Scientist: A proline sits in a loop beside a mostly helical site on this Enterobacteriaceae tetratricopeptide repeat protein. How does a nanobody fit such a surface?

The target is: VRFPNSLDEVQMLQSLGDSAFARYLLGCFWYSKRRYDEAVSCWRETLEKSPDYAPAHRLLGVYSWNKQQDATQALAYLQSAVALEPDNARFLFELDFFQKLLARPVHERLTTLVERKAVVLKRDDLTAELLSLWNASGHYADAAAILDTRVF

The starting nanobody is: QVQLQESGGGLVQAGGSLRLSCTASGRTDILATMGWFRQAPGKDREFVAAIDTADGRKDNAGSVKGRFTISRDNAKNTVYLQMNSLKPEDTAVYYCAANKIIGSRRLEYYQYWGQGTQVTVSS

Computed backbone of the complex, before any changes:
């Protein structure tokens, strides 16, 4: 049992004050201890203090899928995270993952990725998804242009 | 570009009911939250209710809890505010609002606004 260590860790995190950041970190701590109700409560408090706190949106999305198998809720949270940090390739990858899981139309996924093409091209996995979507929609020239610019 | 259009306002007696509608058009795929704010004469605009567009999670202001219900028709990109047990203090211009992020009651996070619809509750 780690009760004394867990109490010391909680007290230390609580000493960081009542900021969105402090609530966010406390939530991450609870999640690492598999205290999911407490983690979610902390992240929701983070968003009450700072609705624009993108990492909390992302983690609520991760929770929604991993613990509730709710891909719709996960997608909604990831949409918020991407809207707040549009240059974050990790968030964009996760957003598209849930769009794909929910079988969103090709044109919707393509619109999302093309709008942030420079971010997409920073990751091989996202680039592959964009190429796949262009091929599926008949945009062969766009796909070929990207392949022509990559070094073999 | 998102456009919001309200309808359903009007005059109603205290204790009565009214249903407001708000239809979104344009780039509705980017919207995460739709909801309602209201502004009584001489007062600041205040949060009434909101619904997350993907998962349907709802949030209601304490002053309307149990009396007002927000709902969404996904097929029509439309949210509704069912207002029951109306009181004279509910008299206000009701504004539909929408946002790209989830779960805020804070006015400054809503980017898209309708023109408003008047609700008047008589004694």
């Amino acid at each position: 049992v780690r009760f004394p260590n867990s109490l010391d860790e909680v007290q230390m995190l609580q000493s960081l004050g009542d900021s969105a950041f402090a609530r966010y970190l406390l939530g991450c701590f609870w999640y690492s201890k598999r205290r999911y109700d407490e983690a979610v409560s902390c992240w929701r408090e983070t968003l009450e203090k700072s609705p624009d706190y993108a990492p909390a949106h992302r983690l609520l999305g991760v929770y929604s899928w991993n613990k509730q198998q709710d891909a719709t809720q996960a997608l909604a949270y990831l949409q918020s995270a991407v809207a707040l940090e549009p240059d974050n390739a990790r968030f964009l990858f996760e957003l598209d993952f849930f769009q794909k899981l929910l079988a969103r139309p090709v044109h919707e996924r393509l619109t999302t990725l093309v709008e942030r093409k420079a971010v997409v091209l920073k990751r091989d996995d996202l680039t592959a998804e964009l190429l796949s979507l262009w091929n599926a929609s008949g945009h062969y020239a766009d796909a070929a242009a990207i392949l022509d610019t990559r070094v073999f | 570009q998102v456009q919001l259009q309200e309808s359903g306002g009007g005059l109603v007696q205290a204790g009565g009911s009214l249903r407001l509608s708000c239809t979104a058009s344009g780039r509705t795929d980017i919207l995460a939250t739709m909801g309602w704010f209201r502004q009584a004469p001489g007062k600041d605009r205040e949060f009434v209710a909101a619904i997350d567009t993907a998962d349907g999670r709802k949030d209601n202001a304490g002053s309307v809890k149990g009396r007002f219900t927000i709902s969404r028709d996904n097929a029509k990109n439309t949210v509704y505010l069912q207002m029951n047990s109306l009181k004279p203090e509910d008299t206000a211009v009701y504004y539909c609002a929408a946002n790209k992020i989830i779960g805020s009651r804070r006015l400054e996070y809503y980017q898209y606004w309708g023109q408003g619809t008047q609700v008047t509750v008589s004694s």

Colleague: All structures and binding outcomes here are computed, with nothing measured. Numbering is sequential along each chain, with no antibody scheme. That proline, the target's Pro51, meets the nanobody's CDR3 loop, which also reaches the target's helix from Ala76 to Leu84. Every replacement is in the binder, and each trial is compared with the reference, the best design so far.

Scientist: Characterise the binding outcome of arginine 27 to proline, arginine 57 to tyrosine, isoleucine 101 to threonine and serine 104 to arginine.

Colleague: Impaired predicted binding. In the reference, Arg27 forms a salt bridge with the target's Glu115, Arg57 lies near its like-charged Arg44, and Ile101 and Ser104 rest on its Pro51. The variant has no reliable pose, so its contacts are unknown, and no single replacement can be blamed.

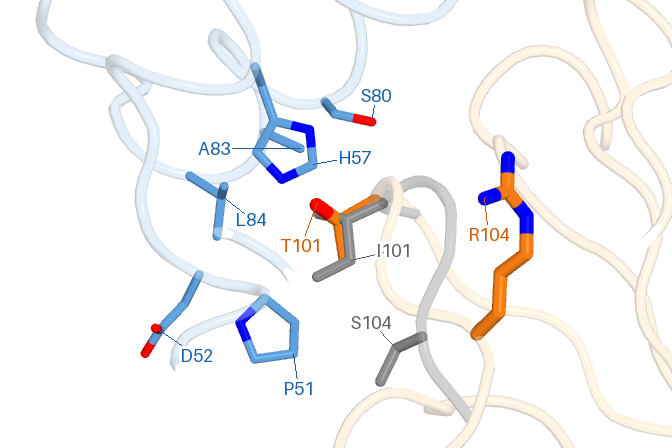
Isoleucine 101 to threonine and serine 104 to arginine, overlaid on the reference pose near Pro51, Ser80 and Leu84, with old side chains gray, new ones orange and target residues blue. Each close-up shows one of several predicted models, with close polar atoms joined by dashes; the text goes by what most predictions agree on, which may be fewer bonds.

Scientist: Could tyrosine 109 to leucine with glutamine 111 to proline cost the binder some grip?

Colleague: Yes, the predicted grip loosens, and the placement becomes uncertain. Tyr109 lies against the target's Pro51 and Asp52. Gln111 has no lasting contact, though proline could constrain CDR3.

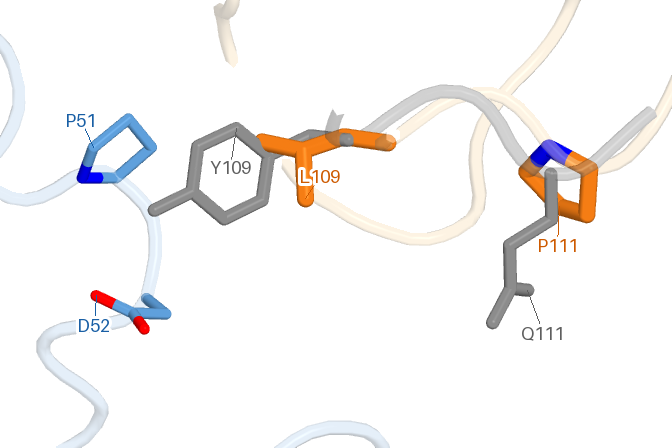
Tyrosine 109 to leucine and glutamine 111 to proline, with the target's Pro51 and Asp52.

Scientist: Classify the effect of isoleucine 102 to tyrosine as increased, decreased or unchanged binding.

Colleague: Decreased, by prediction. Ile102 nestles against the target's Ala76 and Tyr77, and its backbone hydrogen-bonds to Ser80. Tyrosine leaves no dependable pose, perhaps because its long ring cannot fit where the backbone comes so close to the helix.

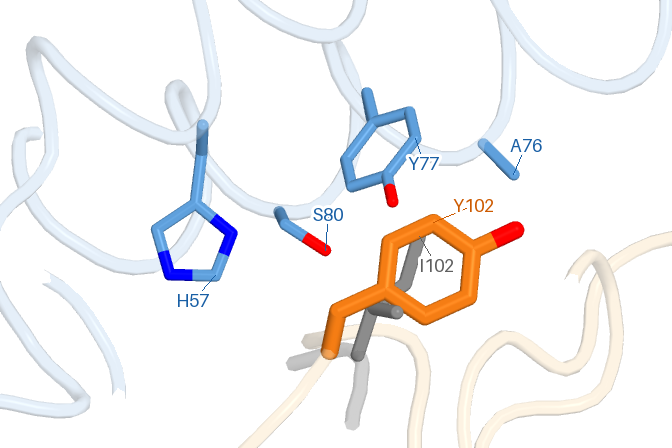
Isoleucine 102 to tyrosine, with the target's Ala76, Tyr77 and Ser80.

Scientist: How does alanine 54 to isoleucine with serine 104 to arginine fare?

Colleague: Predicted binding is impaired. Ala54 in CDR2 grazes the target's Thr72 and Ala76, while Ser104 touches Pro51. Both replacements add bulk and might crowd the interface, but the pose is too uncertain to tell.

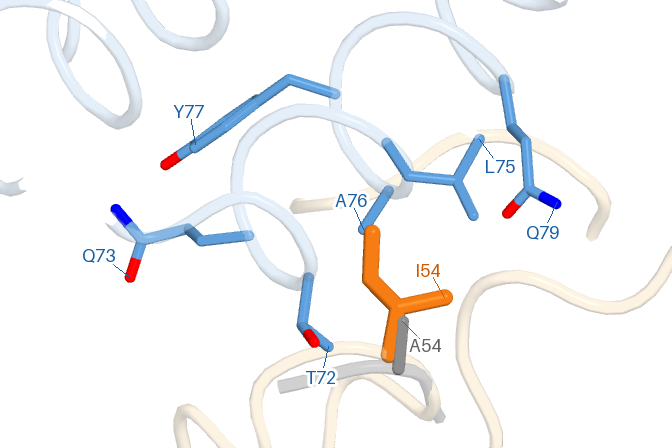
Alanine 54 to isoleucine, overlaid on the reference pose near the target's Thr72, Gln73 and Ala76.

Scientist: Could lysine 100 to glutamine with tyrosine 109 to glutamine weaken the hold?

Colleague: Yes, the modelled hold weakens. Lys100 leans on the target's Ala83, and Tyr109 on Pro51 and Asp52. Glutamine offers less nonpolar surface than either, which may matter in this reference, but no trustworthy new contacts emerge.

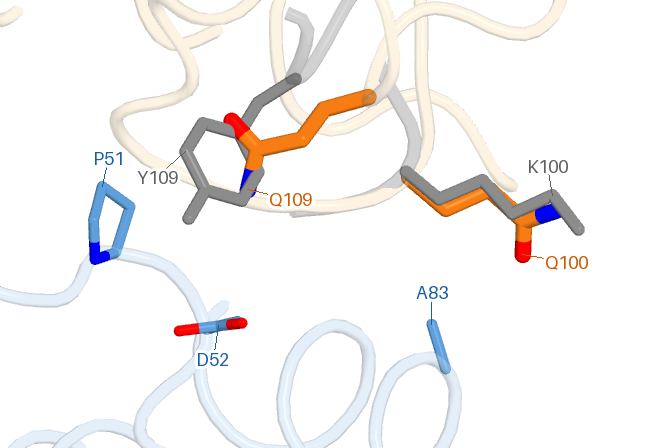
Lysine 100 and tyrosine 109 to glutamine, with the target's Pro51, Asp52 and Ala83.

Scientist: Classify the effect of arginine 57 to leucine, isoleucine 101 to phenylalanine, isoleucine 102 to tyrosine and arginine 106 to tyrosine.

Colleague: Predicted binding decreases, with no settled pose. Rings replace both isoleucines along the target's helix, as well as Arg106, which hydrogen-bonds to the backbone of the target's Lys49. Tyr102 is already unfavorable alone, so the others are hard to judge.

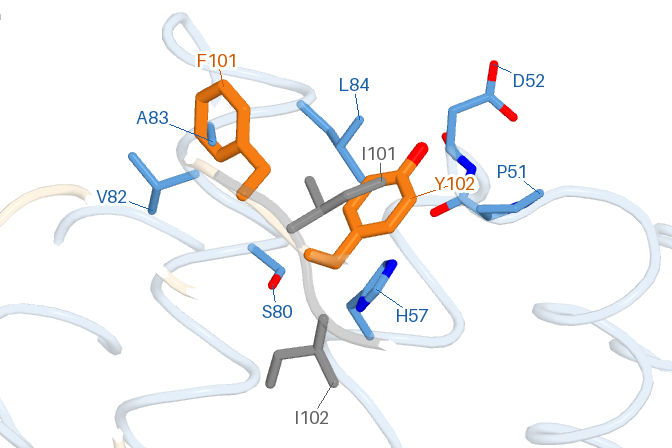
Isoleucine 101 to phenylalanine and isoleucine 102 to tyrosine, overlaid on the reference pose near the target's Pro51, Ser80 and Leu84.

Scientist: What is the outcome of tyrosine 109 to leucine alone?

Colleague: Impaired binding is predicted, again without a clear placement, so the earlier Pro111 is not needed for a loss. Leucine lacks both a ring to lay on the target's Pro51 and a polar group to offer Asp52, and either could matter.

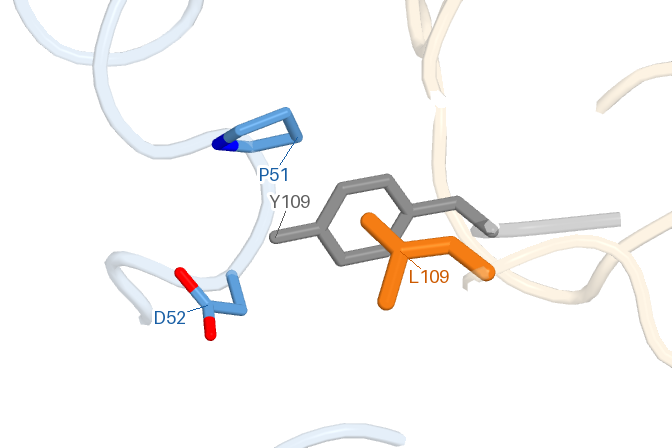
Tyrosine 109 to leucine, with the target's Pro51 and Asp52.

Scientist: Could arginine 27 to glutamate with aspartate 29 to phenylalanine cost some grip?

Colleague: No, the predicted grip tightens, and this becomes the reference. In CDR1, the salt bridge to the target's Glu115 goes, and Glu27 only brushes Thr111. But where Asp29 skims the target's Gln79, Phe29 settles onto Glu108 and Thr111, plausibly covering their nonpolar parts. The binder's Arg57 also comes to rest on Arg44, while Arg106 leaves Pro51. Neither replacement can take sole credit.

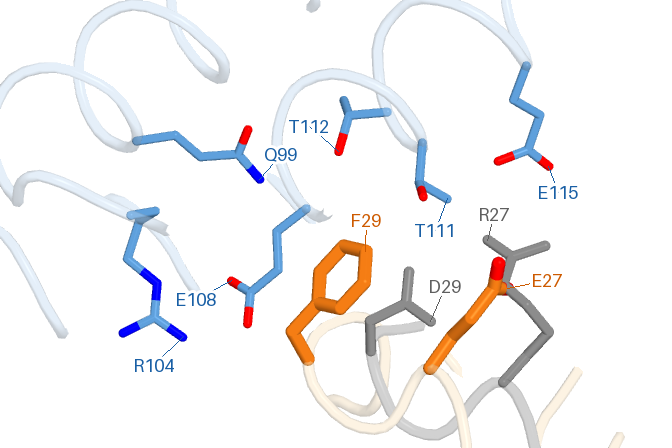
Aspartate 29 to phenylalanine and arginine 27 to glutamate, with the target's Glu108, Thr111 and Glu115.

Scientist: Classify the effect of alanine 54 to proline, aspartate 55 to glutamate, isoleucine 102 to methionine and tyrosine 109 to leucine.

Colleague: Computed binding decreases. In this reference, Ala54 and Ile102 press on the target's Tyr77, and Asp55 forms a salt bridge with Arg44. The variant's pose is unresolved, and Leu109, unfavorable earlier, could account for the loss.

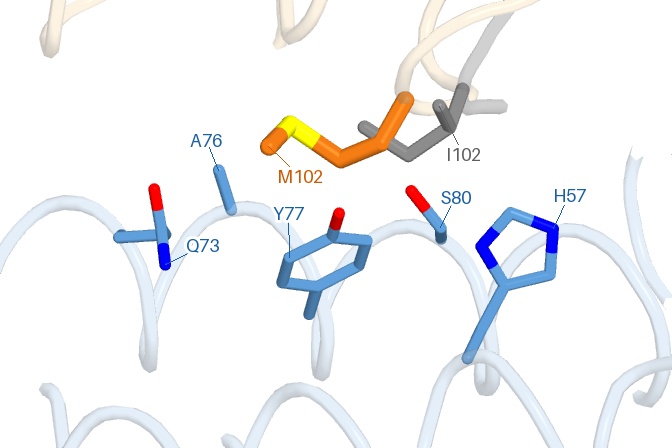
Isoleucine 102 to methionine, with the target's Ala76, Tyr77 and Ser80.

Scientist: Characterise the outcome of phenylalanine 29 to leucine.

Colleague: Impaired predicted binding, with no convincing pose. Leucine is also hydrophobic, so the target's Glu108 and Thr111 seem to favor the broad, flat face of a ring over a smaller, branched chain.

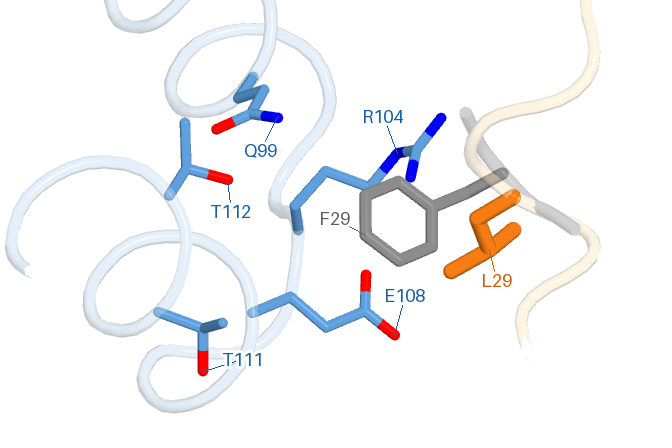
Phenylalanine 29 to leucine, with the target's Glu108, Thr111 and Thr112.

Scientist: Could phenylalanine 29 to tyrosine with lysine 100 to glutamine loosen the grip?

Colleague: Yes, it is predicted to loosen. Tyrosine keeps the ring but adds a hydroxyl to accommodate. Glutamine removes the salt bridge that Lys100 now makes with the target's Glu115, despite its like-charged Arg116 nearby. Without a firm pose, the cause stays open.

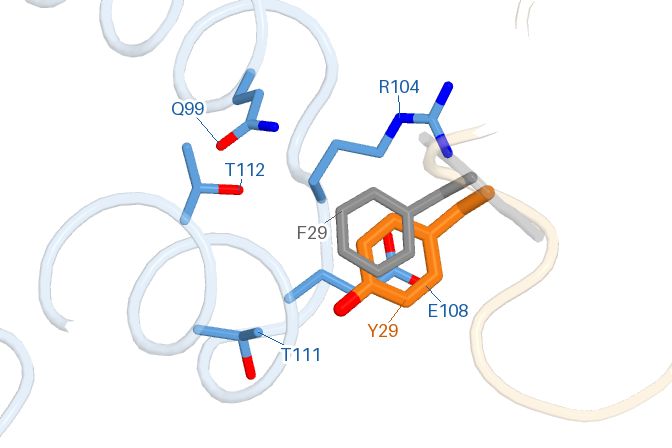
Phenylalanine 29 to tyrosine, with the target's Glu108, Thr111 and Thr112.

Scientist: Classify the effect of isoleucine 101 to leucine with serine 104 to phenylalanine.

Colleague: Predicted binding decreases sharply, leaving no credible placement. Ile101 fits against the target's Ser80 and Leu84, and Ser104 against Pro51. Leucine's different branching could spoil the first fit, or phenylalanine's bulk the second.

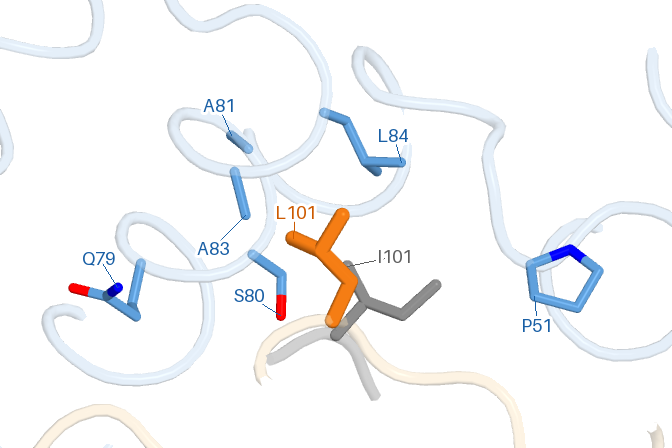
Isoleucine 101 to leucine, overlaid on the reference pose near the target's Ser80, Ala83 and Leu84.

Scientist: Characterise the outcome of phenylalanine 29 to asparagine, isoleucine 101 to glycine, isoleucine 102 to glutamine and tyrosine 109 to glutamine.

Colleague: Severely impaired predicted binding, and an undetermined pose. The set strips nonpolar surface from the contacts with the target's Thr111, Leu84, Tyr77 and Pro51 at once, probably leaving too little to bury.

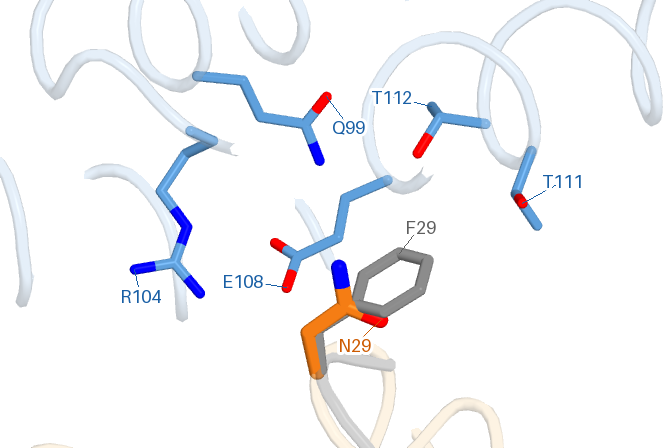
Phenylalanine 29 to asparagine, overlaid on the reference pose near the target's Glu108 and Thr111.

Scientist: Could alanine 32 to asparagine cost some grip?

Colleague: No, the modelled grip tightens, giving a new reference. Ala32 in CDR1 hardly reaches the target's Ser80. Asn32 lies against Ala76 and hydrogen-bonds to its backbone, as well as to Gln79 and Ser80. A short amide that both donates and accepts hydrogen bonds appears to suit this stretch of helix.

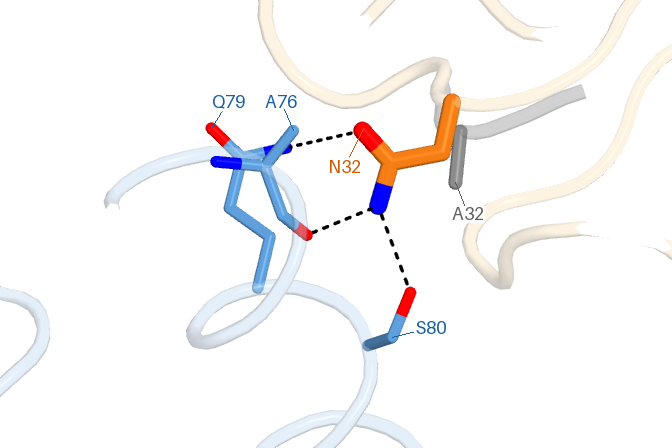
Alanine 32 to asparagine, with the target's Ala76, Gln79 and Ser80.

Scientist: Classify the effect of lysine 100 to proline.

Colleague: A large predicted decrease, with no reliable docking. Lys100 rests on the target's Ala83 and pairs with Glu115. Proline has no polar side chain to offer that glutamate, and it may also bend the backbone leading into the binder's Ile101 and Ile102.

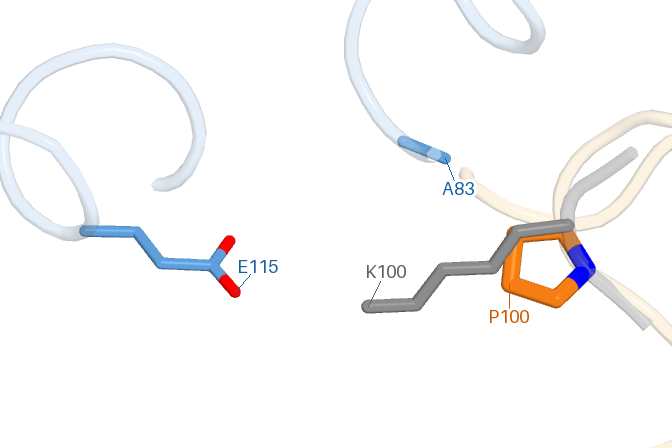
Lysine 100 to proline, overlaid on the reference pose near the target's Ala83 and Glu115.

Scientist: How does threonine 53 to leucine with asparagine 99 to serine fare?

Colleague: Predicted binding improves, and both pass into the reference. Neither position keeps a steady contact with the target before or after, so the contacts do not explain the gain. An effect on loop shape is possible.

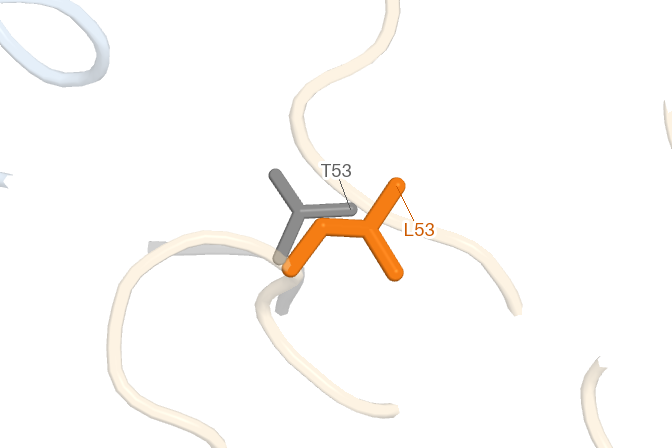
Threonine 53 to leucine, with no target residue near enough to draw.

Scientist: Could leucine 31 to histidine, aspartate 55 to serine, arginine 57 to tyrosine and isoleucine 101 to methionine weaken the hold?

Colleague: Yes, the predicted hold weakens greatly, and the pose is in doubt. Leu31 and Asp55 only graze the target's Gln79 and Gln73, and Arg57 sits near Arg44. Ile101 is more engaged, touching Pro51, Ser80 and Leu84, which makes its replacement a suspect, though an unproven one.

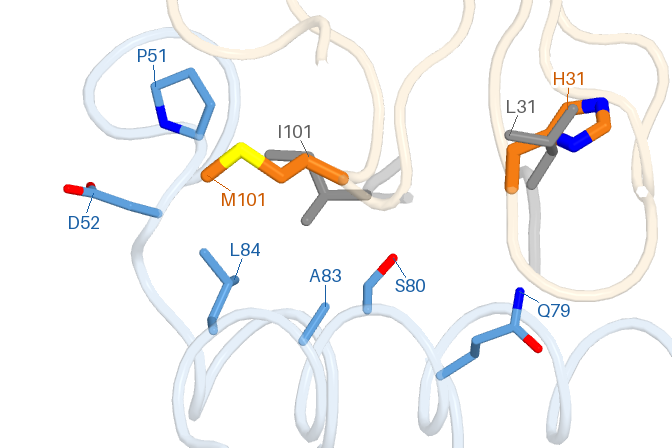
Isoleucine 101 to methionine and leucine 31 to histidine, overlaid on the reference pose near the target's Pro51, Gln79 and Leu84.

Scientist: Classify the effect of leucine 31 to isoleucine, aspartate 52 to threonine, lysine 100 to glutamine and tyrosine 109 to glutamine.

Colleague: Predicted binding increases, and all are kept. Lys100's contact with the target's Ala83 gives way to a hydrogen bond from Gln100 to Glu115. Gln109 gives up tyrosine's packing but retains its hydrogen bond to the target's Asp52. The binder's Ile31 and Thr52 make no lasting contact.

Elsewhere, the binder's Ala54 gains the target's Thr72, Ile101 shifts from Ser80 to Ala83, and Ile102 closes onto Ser80. Hydrogen bonds from Ile30's backbone to Gln79 and from Asn32 to Ser80 disappear. The same glutamine pair is unfavorable in the starting design, so its value seems to depend on the surrounding sequence.

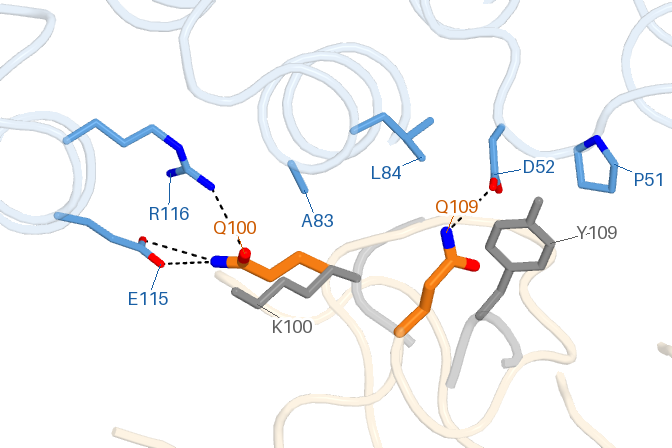
Lysine 100 and tyrosine 109 to glutamine, with the target's Pro51, Asp52, Ala83 and Glu115.

Scientist: Which design is best overall?

Colleague: That last one, which has a confidently modelled interface and far better predicted binding than the start.

Its sequence is: QVQLQESGGGLVQAGGSLRLSCTASGETFIINTMGWFRQAPGKDREFVAAITLADGRKDNAGSVKGRFTISRDNAKNTVYLQMNSLKPEDTAVYYCAASQIIGSRRLEQYQYWGQGTQVTVSS

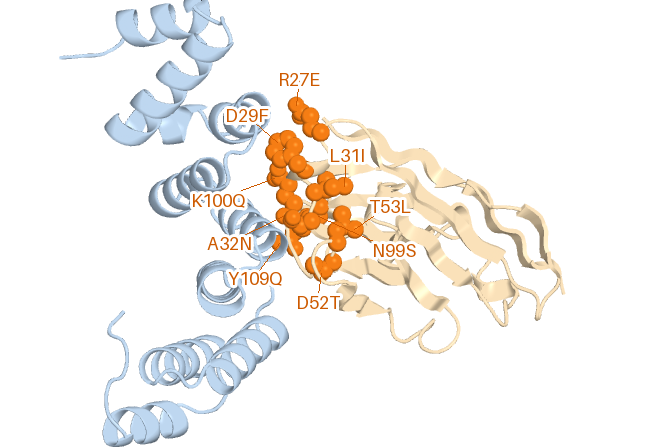
The whole final complex, with the target pale blue, the binder pale orange and side chains that differ from the start as orange spheres.

Scientist: What does this target want from a binder?

Colleague: The predictions favor compact hydrophobic side chains along its central helix: the binder's Ile101 on Ala83 and Leu84, and Ile102 on Ala76, Tyr77 and Ser80, with a backbone hydrogen bond to Ser80. They also favor a short amide at binder position 32 for the backbone of Ala76, and a phenyl ring at 29 over Glu108 and Thr111.

The target's acidic residues take polar partners, with Gln100 at Glu115, and Gln109 and a salt bridge from Arg106 at Asp52. The binder's small Ala54 fits against Thr72 and Gln73, while its Arg57 is tolerated against Arg44 despite their shared charge.

The clearest things to avoid, by prediction, are leucine at binder positions 29 or 109, tyrosine at 102 and proline at 100. Replacing Ile101 or enlarging Ser104 also looks risky, though that evidence comes only from combined replacements.